User: The target is the toxin component of a toxin-antitoxin system from Actinomycetes.

Target sequence: MGFLKSAWKHGFTREDIDHALNNPVTVHYFDGYVIVVGPSRSGHLIEVGVNDDDFVFHAMSAREKFLRRN

Starting antibody Fv, numbered sequentially along each chain: VH: QVQLVQSGAEVKKPGASVKVSCKASGYTFTDHIINWVRQAPGQGLEWMGWINPANGDINYAQKVQGRVTMTADTSTSTAYMDLRSLRSDDTAVYYCARPKTRYSTSLMAVWGQGTTVTVSS VL: DIVMTQTPLSLSVTPGQPASISCKSSQSLVTRYGFTVLYWYLQKPGQPPQLLIYKVSNRASGVPDRFSGSGSGTDFTLKISRVEAEDVGIYYCMQHKQLPPTFGQGTKVEIK

Here is the predicted structure of the unmutated complex.
Amino acid sequence: MGFLKSAWKHGFTREDIDHALNNPVTVHYFDGYVIVVGPSRSGHLIEVGVNDDDFVFHAMSAREKFLRRN
Amino acid sequence: QVQLVQSGAEVKKPGASVKVSCKASGYTFTDHIINWVRQAPGQGLEWMGWINPANGDINYAQKVQGRVTMTADTSTSTAYMDLRSLRSDDTAVYYCARPKTRYSTSLMAVWGQGTTVTVSS
Amino acid sequence: DIVMTQTPLSLSVTPGQPASISCKSSQSLVTRYGFTVLYWYLQKPGQPPQLLIYKVSNRASGVPDRFSGSGSGTDFTLKISRVEAEDVGIYYCMQHKQLPPTFGQGTKVEIK
């Protein structure tokens, strides 16, 4: 699992991102990447972008559009 | 039109260095990773690494780790691959390639024309 | 590294006849999020590679519908329903589920 610099833009730690990816609530599929919604270690829902090379490129507090199940 | 245009052919001796350029046009240069791939005469394709022009992040293939430096000049929209301590088995055509989408790193959809590097005594 | 194995390494095809190329990976190319990172490239004589198929079965822009991709997990196939003279070249499968991205050995397609 790799990380692009954009993964750190909103200040989430590696450990919180890993926690969310290991405990997915929903996964949203796009062309060339996914958005995974899952909890940080404190239970705060975050959205994590993972590309098709398995790099994290994005992490932030989960936006409402990603809290709905597909 | 998206294009990657590479520098011309090079002939080098063992132990020398080569720097290949790849000038991008038709898109925002900092939006996409640039990959470098080489092909020895009569051989298949071998990935060498990539650079993110937005921030300078790099990944190098282990075979060339320690001998390669990839850089990007955002003012000229040009990526560079510098390969040092050349050996005869570095003789190849060197390609730069850009992914299909801005988040992909290695889905190479746009390719430069190639640069032939010949390493001989 | 994920090893990509193509068969056959060479095909000689009568124009208008089908061709089929197999690609096998040493590991599953399915990500933990369920998409499959397998691509096909064509390198025509004297040209750089061009993307034909991405994510197993999606044709790249401008690629004729006589090209199709299929497969799952570790076993993949590229089919050309009717080979034309312009289809001559070397076909490569590639994975980028993990670094380094790796290519198959290539399959040379010639007109008989």
């Amino acid at each position: 699992m790799g990380f692009l610099k954009s993964a750190w833009k909103h200040g989430f730690t590696r450990e919180d991102i890993d926690h969310a990816l290991n405990n997915p609530v929903t996964v949203h599929y796009f062309d060339g990447y996914v958005i995974v919604v899952g909890p940080s270690r404190s239970g705060h829902l975050i959205e994590v972008g993972v590309n098709d090379d398995d790099f994290v490129f994005h992490a932030m507090s989960a936006r409402e559009k990603f809290l709905r199940r597909n | 039109q998206v294009q990657l245009v590479q520098s011309g052919a090079e002939v080098k001796k063992p132990g020398a260095s080569v720097k290949v350029s790849c000038k991008a046009s038709g898109y925002t240069f900092t939006d996409h990773i640039i990959n470098w791939v080489r092909q020895a005469p009569g051989q298949g394709l071998e990935w060498m690494g990539w650079i993110n022009p937005a921030n300078g992040d790099i990944n190098y293939a282990q075979k060339v780790q320690g001998r390669v430096t990839m850089t990007a000049d955002t003012s000229t929209s040009t990526a560079y691959m510098d390969l040092r301590s050349l050996r005869s088995d570095d003789t190849a055509v060197y390609y730069c390639a850009r992914p299909k989408t801005r988040y992909s790193t290695s889905l190479m959809a746009v390719w430069g024309q190639g640069t032939t590097v010949t390493v001989s005594s | 590294d994920i090893v990509m194995t193509q068969t056959p390494l060479s095909l000689s095809v009568t124009p208008g006849q089908p061709a089929s190329i197999s690609c096998k990976s040493s590991q599953s190319l399915v990500t933990r999020y369920g998409f499959t990172v397998l691509y096909w490239y064509l390198q025509k004589p004297g040209q750089p590679p061009q993307l034909l198929i991405y994510k197993v079965s999606n044709r790249a822009s401008g690629v004729p519908d006589r090209f199709s991709g299929s497969g799952s997990g570790t076993d993949f196939t590229l089919k050309i329903s009717r080979v034309e003279a312009e289809d001559v070249g070397i076909y490569y499968c590639m994975q980028h589920k993990q670094l380094p991205p790796t290519f198959g050995q290539g399959t040379k397609v010639e007109i008989k």

Model: The structures and binding effects discussed here are all computed predictions, not measurements.

User: The first round changes light Tyr39 to Val in CDR-L1. The tyrosine only grazes target Asp52. What happens?

Model: The mutation is favored by the calculation, and this variant becomes the incumbent, the design to beat. Val39 has no steady target contact, but heavy Trp50 and Thr105 now pack against target Leu4, while heavy Asp57 loses its salt bridge to target Lys5. Removing the ring may help indirectly, by letting the interface resettle.

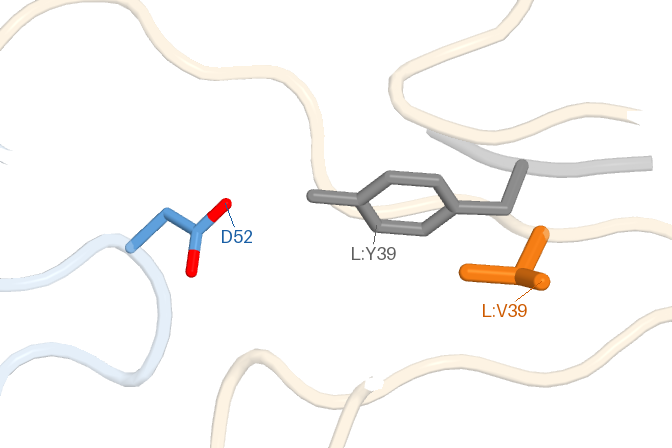
Light Tyr39 to Val beside target Asp52, with the old side chain gray, the new one orange and target residues blue. Here and below, any dashes link polar atoms that lie close in one sampled model; the text follows the consensus of the predictions, so the two can differ.

User: Light His96, in CDR-L3, rests against target Asp52 and hydrogen-bonds to Asp53. What about His96 to Ser?

Model: This is also favored and carries forward. Serine keeps the bond to target Asp53, and heavy Leu107 gains a backbone hydrogen bond to the same residue. A smaller polar group probably leaves more room around that aspartate.

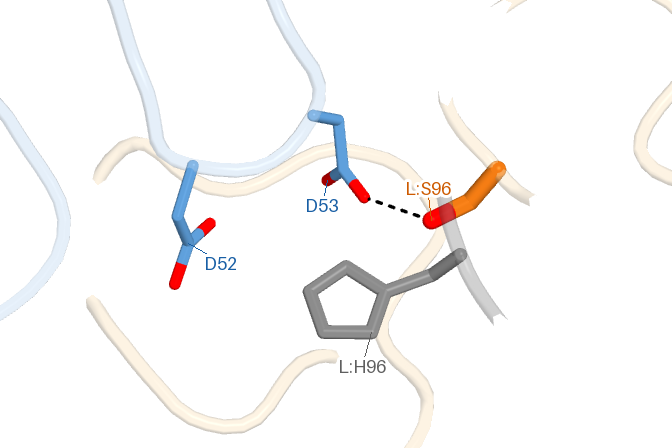
Light His96 to Ser, with target Asp52 and Asp53.

User: In CDR-H3, heavy Thr105 touches target Leu4 and bonds to Asp53 through both backbone and side chain. How does Thr105 to Arg fare?

Model: The calculation strongly disfavors it. No reliable binding pose emerges, so there are no new contacts to interpret. Despite its complementary charge, arginine may be too long to replace threonine here.

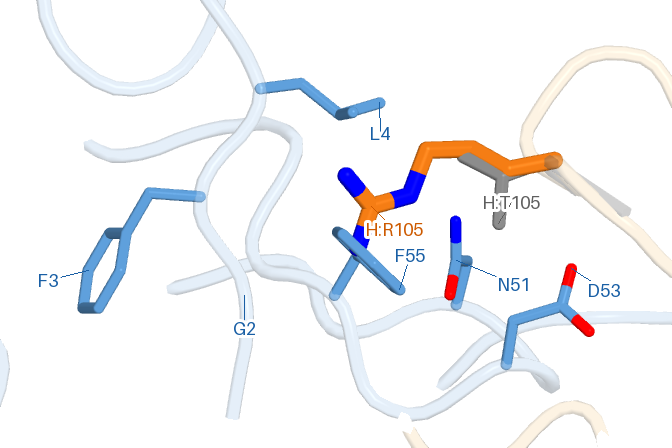
Heavy Thr105 to Arg, overlaid on the earlier pose near target Leu4, Asn51, Asp53 and Phe55.

User: And light Lys55 to His in CDR-L2? The lysine just brushes target Asp52.

Model: Predicted binding is about the same, so the incumbent stays. Histidine packs against target Asp52 and hydrogen-bonds to it, but losses elsewhere, including the bond from heavy Leu107 to target Asp53, may offset that.

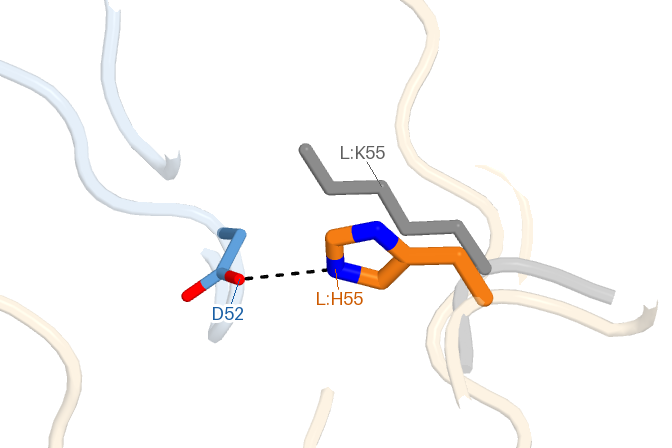
Light Lys55 to His, with target Asp52.

User: Heavy Ile33, in CDR-H1, hardly reaches target Leu4. What does Ile33 to Phe do?

Model: Phenylalanine is favored by the calculation and joins the incumbent. It packs against target Leu4 with no other contacts changing, which suggests that the larger hydrophobic side chain fills a gap.

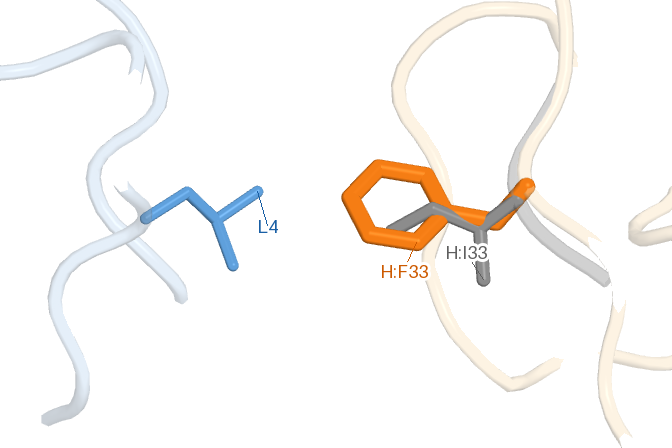
Heavy Ile33 to Phe, with target Leu4.

User: Light Lys55 still only skims target Asp52. What does Lys55 to His do on this incumbent?

Model: Again the calculation is indifferent, and lysine stays. Histidine makes the same contacts with target Asp52, while light Val37 and Lys97 lose their packing with target Asp53 and Asp54, respectively. It looks like an even trade.

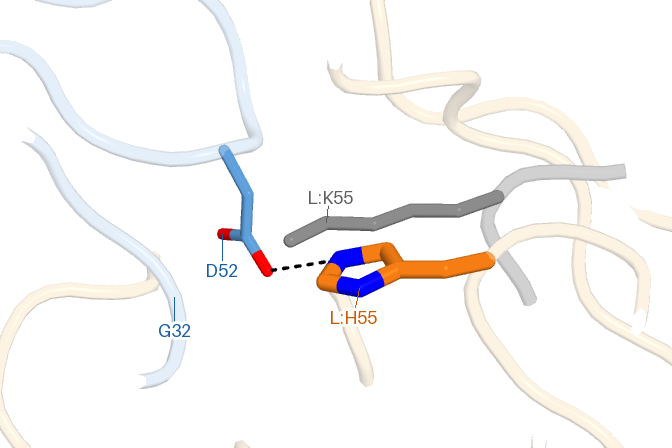
Light Lys55 to His, with target Gly32 and Asp52.

User: Heavy Asn55, in CDR-H2, has a backbone hydrogen bond with target Lys5. What about Asn55 to Gly?

Model: That mutation is disfavored and set aside. Glycine scarcely contacts target Lys5, and the bond disappears. Its added flexibility may loosen the loop that positioned this bond.

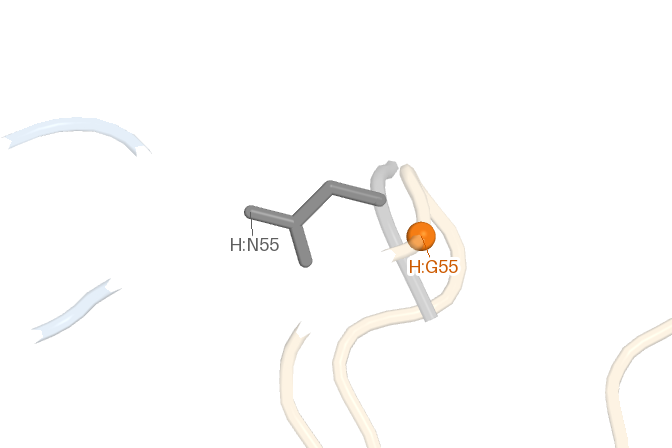
Heavy Asn55 to Gly, with the old binder overlaid on the new pose and no target residue close enough to draw.

User: This round pairs heavy Leu107 to Ala with light Ser96 to Tyr. The leucine lightly touches target Asp52 and Asp53, and the serine bonds to Asp53. What is the result?

Model: The pair is strongly disfavored by the calculation. Ala107 has no steady contact, while Tyr96 lies against both target aspartates and bonds to Asp52 instead of Asp53. Heavy Ser104 loses its own bond to target Asp52. Crowding by tyrosine is plausible, but the two mutations cannot be separated here.

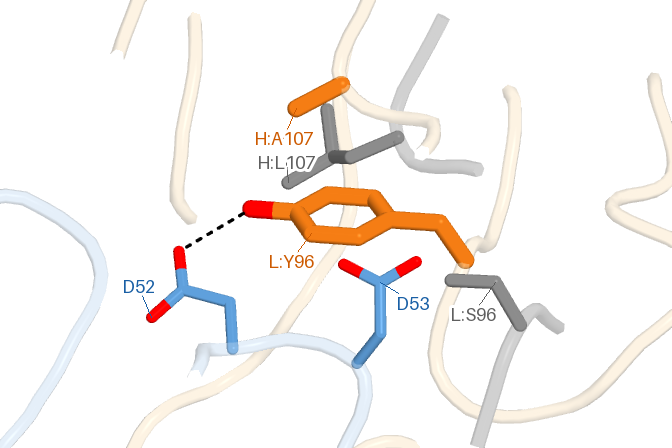
Light Ser96 to Tyr and heavy Leu107 to Ala, with target Asp52 and Asp53.

User: Heavy Trp50, in CDR-H2, sits against target Leu4. How does Trp50 to Phe compare?

Model: It is disfavored by a wide margin. The smaller ring barely reaches target Leu4, and heavy Asn55 loses its bond to target Lys5. This site seems to need the reach of tryptophan as well as its aromatic character.

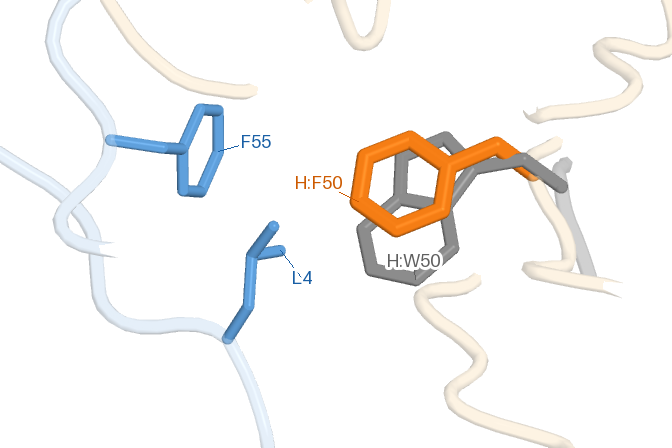
Heavy Trp50 to Phe, with target Leu4 and Phe55.

User: What about light Thr31 to Glu in CDR-L1, where threonine packs against target Asp54?

Model: The calculation strongly disfavors this and cannot place the binder with confidence. Repulsion is a reasonable guess, since glutamate would bring negative charge toward the target's acidic run of Asp52, Asp53 and Asp54.

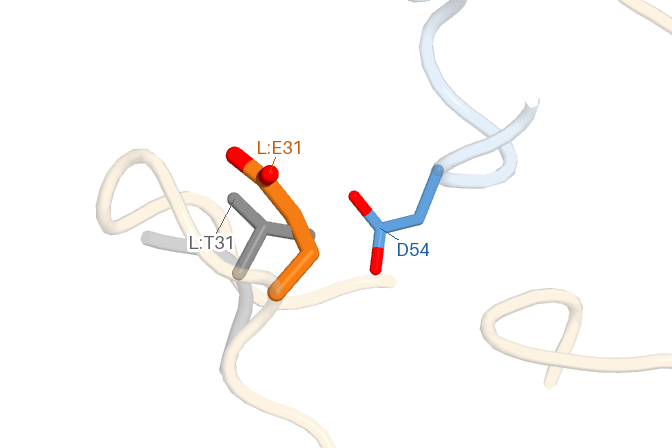
Light Thr31 to Glu, overlaid on the earlier pose beside target Asp54.

User: Now heavy Lys100 to Arg, in CDR-H3, comes with light Lys55 to His. Lys100 has no steady contact, and Lys55 grazes target Asp52. How do they fare?

Model: Together they are favored by the calculation, and both enter the incumbent. Arg100 forms a salt bridge with target Asp31, and His55 packs against and bonds to target Asp52. Histidine alone made little difference on the same background, so arginine appears to supply the gain, perhaps through its longer reach. Whether it needs the histidine is untested.

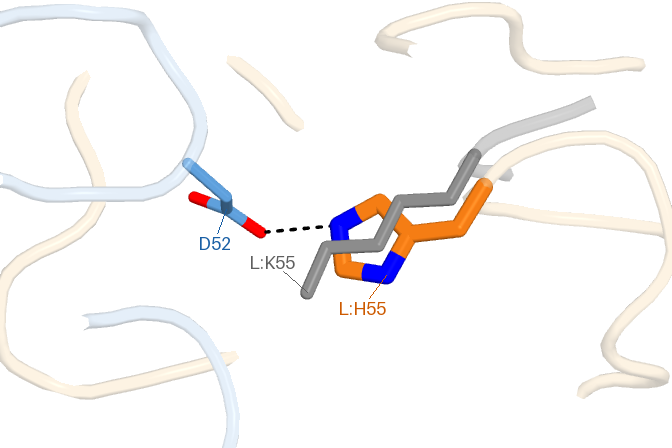
Light Lys55 to His, shown beside target Asp52.

User: Heavy Ser104, in CDR-H3, hydrogen-bonds to target Asp52. What follows from Ser104 to Tyr?

Model: Tyrosine is heavily disfavored. It bonds to target Asp31 and packs against Gly32 and Asp52, but the serine's bond is gone, and light Tyr33 loses touch with target Leu21 and Val27. The bulky ring may make its contacts at the cost of the wider fit.

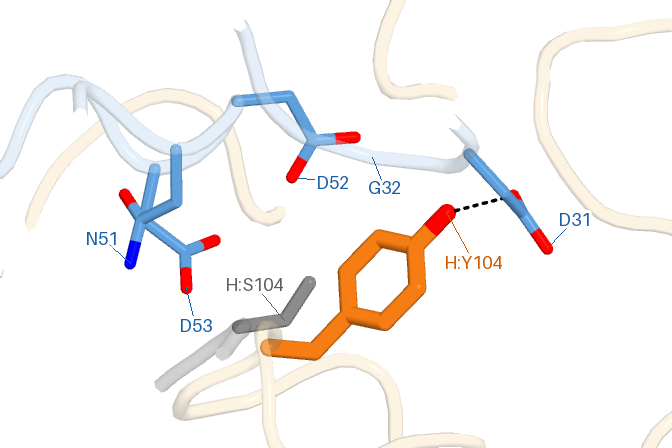
Heavy Ser104 to Tyr, with target Asp31, Gly32, Asn51, Asp52 and Asp53.

User: Heavy Thr105 still contacts target Leu4 and bonds to Asp53. What about Thr105 to Tyr?

Model: The calculation disfavors it. Tyrosine keeps the backbone bond and packs against target Asp53 and Phe55, but gives up the side-chain bond and the Leu4 contact. Taken with the arginine result, this suggests that the position suits a compact hydroxyl-bearing residue.

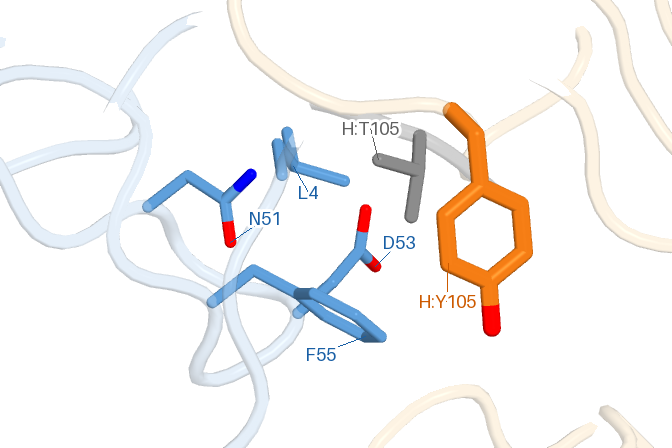
Heavy Thr105 to Tyr, with target Leu4, Asn51, Asp53 and Phe55.

User: Light Tyr33, in CDR-L1, nestles among target Leu21, Val27, Val34, Val36 and Val50, with a backbone bond to Tyr29. How does Tyr33 to Trp do?

Model: It comes out about level, so tyrosine stays. Tryptophan keeps all those contacts and adds target Pro24. This hydrophobic patch apparently accepts either ring, with little reward for the extra surface.

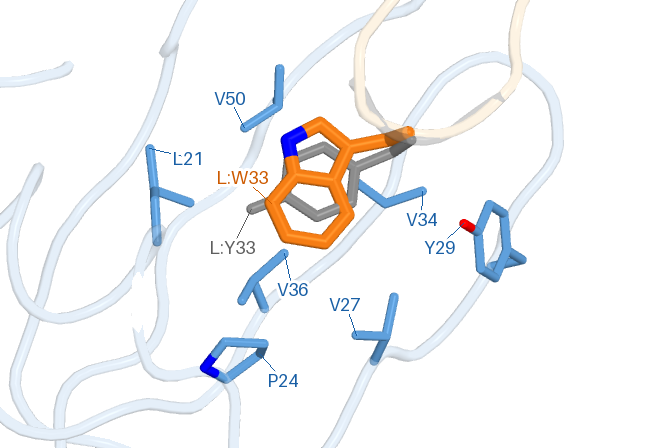
Light Tyr33 to Trp, with target Leu21, Pro24, Val27, Tyr29, Val34, Val36 and Val50.

User: Nearby, light Phe35 lies against target Gly32, Tyr33, Val34 and Asp52. What happens with Phe35 to Asn?

Model: Asparagine is disfavored by the calculation. The binder adopts a different pose, in which Asn35 touches target Asn51 and bonds to Asp53 and the backbone of Phe55. Those polar contacts probably cannot replace the ring's broad packing.

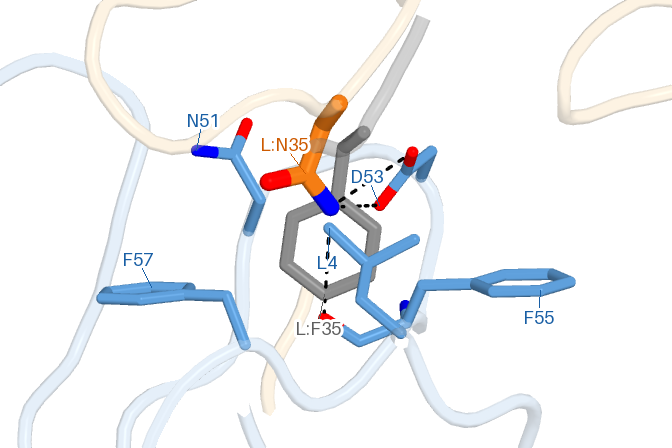
Light Phe35 to Asn, with the old binder overlaid on the new pose near target Asn51, Asp53 and Phe55.

User: Heavy Asn55 now packs against target Lys5 besides making its backbone bond. And Asn55 to Asp?

Model: The calculation has no real preference, and the incumbent stands. Aspartate keeps both contacts without forming a salt bridge. Set beside the glycine result, this suggests that shape and backbone geometry matter more here than charge.

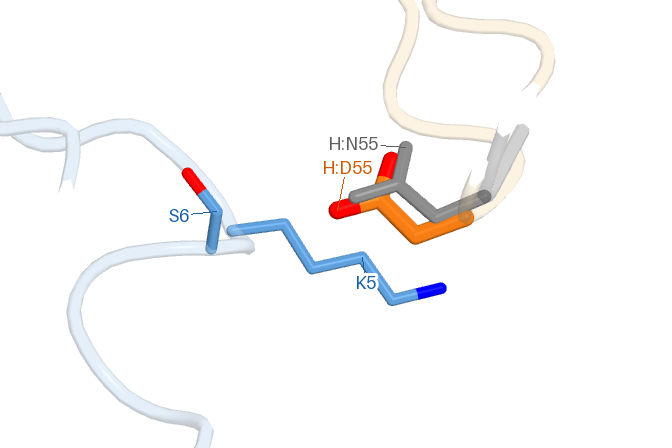
Heavy Asn55 to Asp, with target Lys5 and Ser6.

User: Light Ser96 hydrogen-bonds to target Asp53. What does Ser96 to Asn change?

Model: Predicted binding hardly moves, and serine is retained. Asparagine makes the same bond. Modest polar side chains seem to fit here more easily than the rings of histidine or, less certainly, tyrosine.

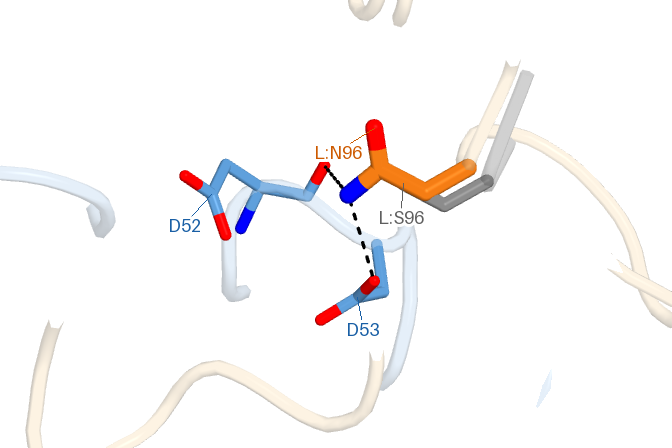
Light Ser96 to Asn, with target Asp52 and Asp53.

User: Light Leu99, in CDR-L3, leans on target Phe55. What about Leu99 to Ser?

Model: It is neither favored nor disfavored, so leucine stays. Serine only brushes target Phe55, but heavy Thr105 picks up packing with that ring, which may compensate.

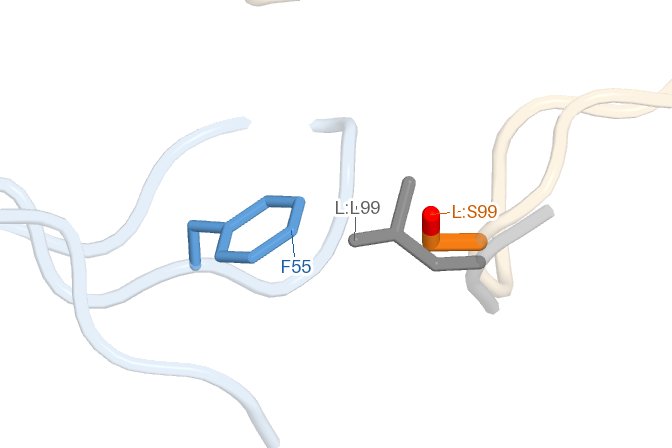
Light Leu99 to Ser, with target Phe55.

User: Which design ranks highest overall?

Model: The incumbent carrying heavy Ile33 to Phe and Lys100 to Arg, plus light Tyr39 to Val, Lys55 to His and His96 to Ser. The calculation strongly favors it over the start and predicts its interface with confidence.

Its sequence: VH: QVQLVQSGAEVKKPGASVKVSCKASGYTFTDHFINWVRQAPGQGLEWMGWINPANGDINYAQKVQGRVTMTADTSTSTAYMDLRSLRSDDTAVYYCARPRTRYSTSLMAVWGQGTTVTVSS VL: DIVMTQTPLSLSVTPGQPASISCKSSQSLVTRYGFTVLVWYLQKPGQPPQLLIYHVSNRASGVPDRFSGSGSGTDFTLKISRVEAEDVGIYYCMQSKQLPPTFGQGTKVEIK

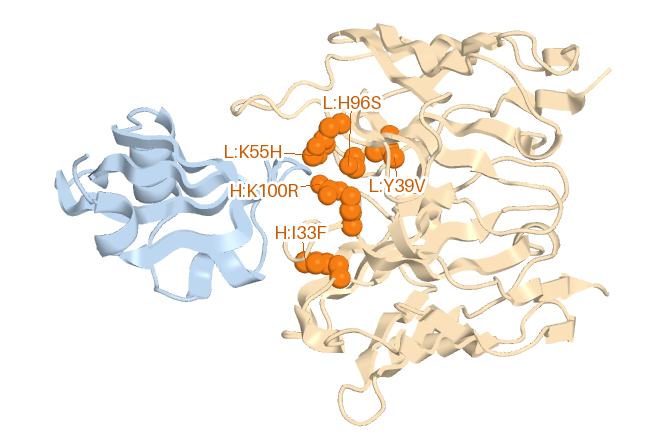
The whole final complex, with the target pale blue, the binder pale orange and side chains that differ from the start as orange spheres.

User: What does this target want from a binder?

Model: The predictions favor aromatic packing on its hydrophobic surfaces. Heavy Phe33 and Trp50 cover target Leu4, tyrosine or tryptophan at light 33 fills the valine-rich patch, and light Phe35 lies across target Gly32 to Val34. Heavy Tyr103 packs against target Tyr33 and Phe57, though no mutation tests it.

Around target Asp52 and Asp53, they favor compact hydrogen-bonding residues: heavy Ser104 and Thr105, and serine or asparagine at light 96, with valine preferred over tyrosine at light 39. Heavy Arg100 suits target Asp31, and asparagine or aspartate at heavy 55 holds target Lys5. Light 55 and 99 appear more tolerant.

The predictions argue against bulky residues at heavy 104 and 105, glutamate at light 31, glycine at heavy 55, and shrinking heavy Trp50 or light Phe35.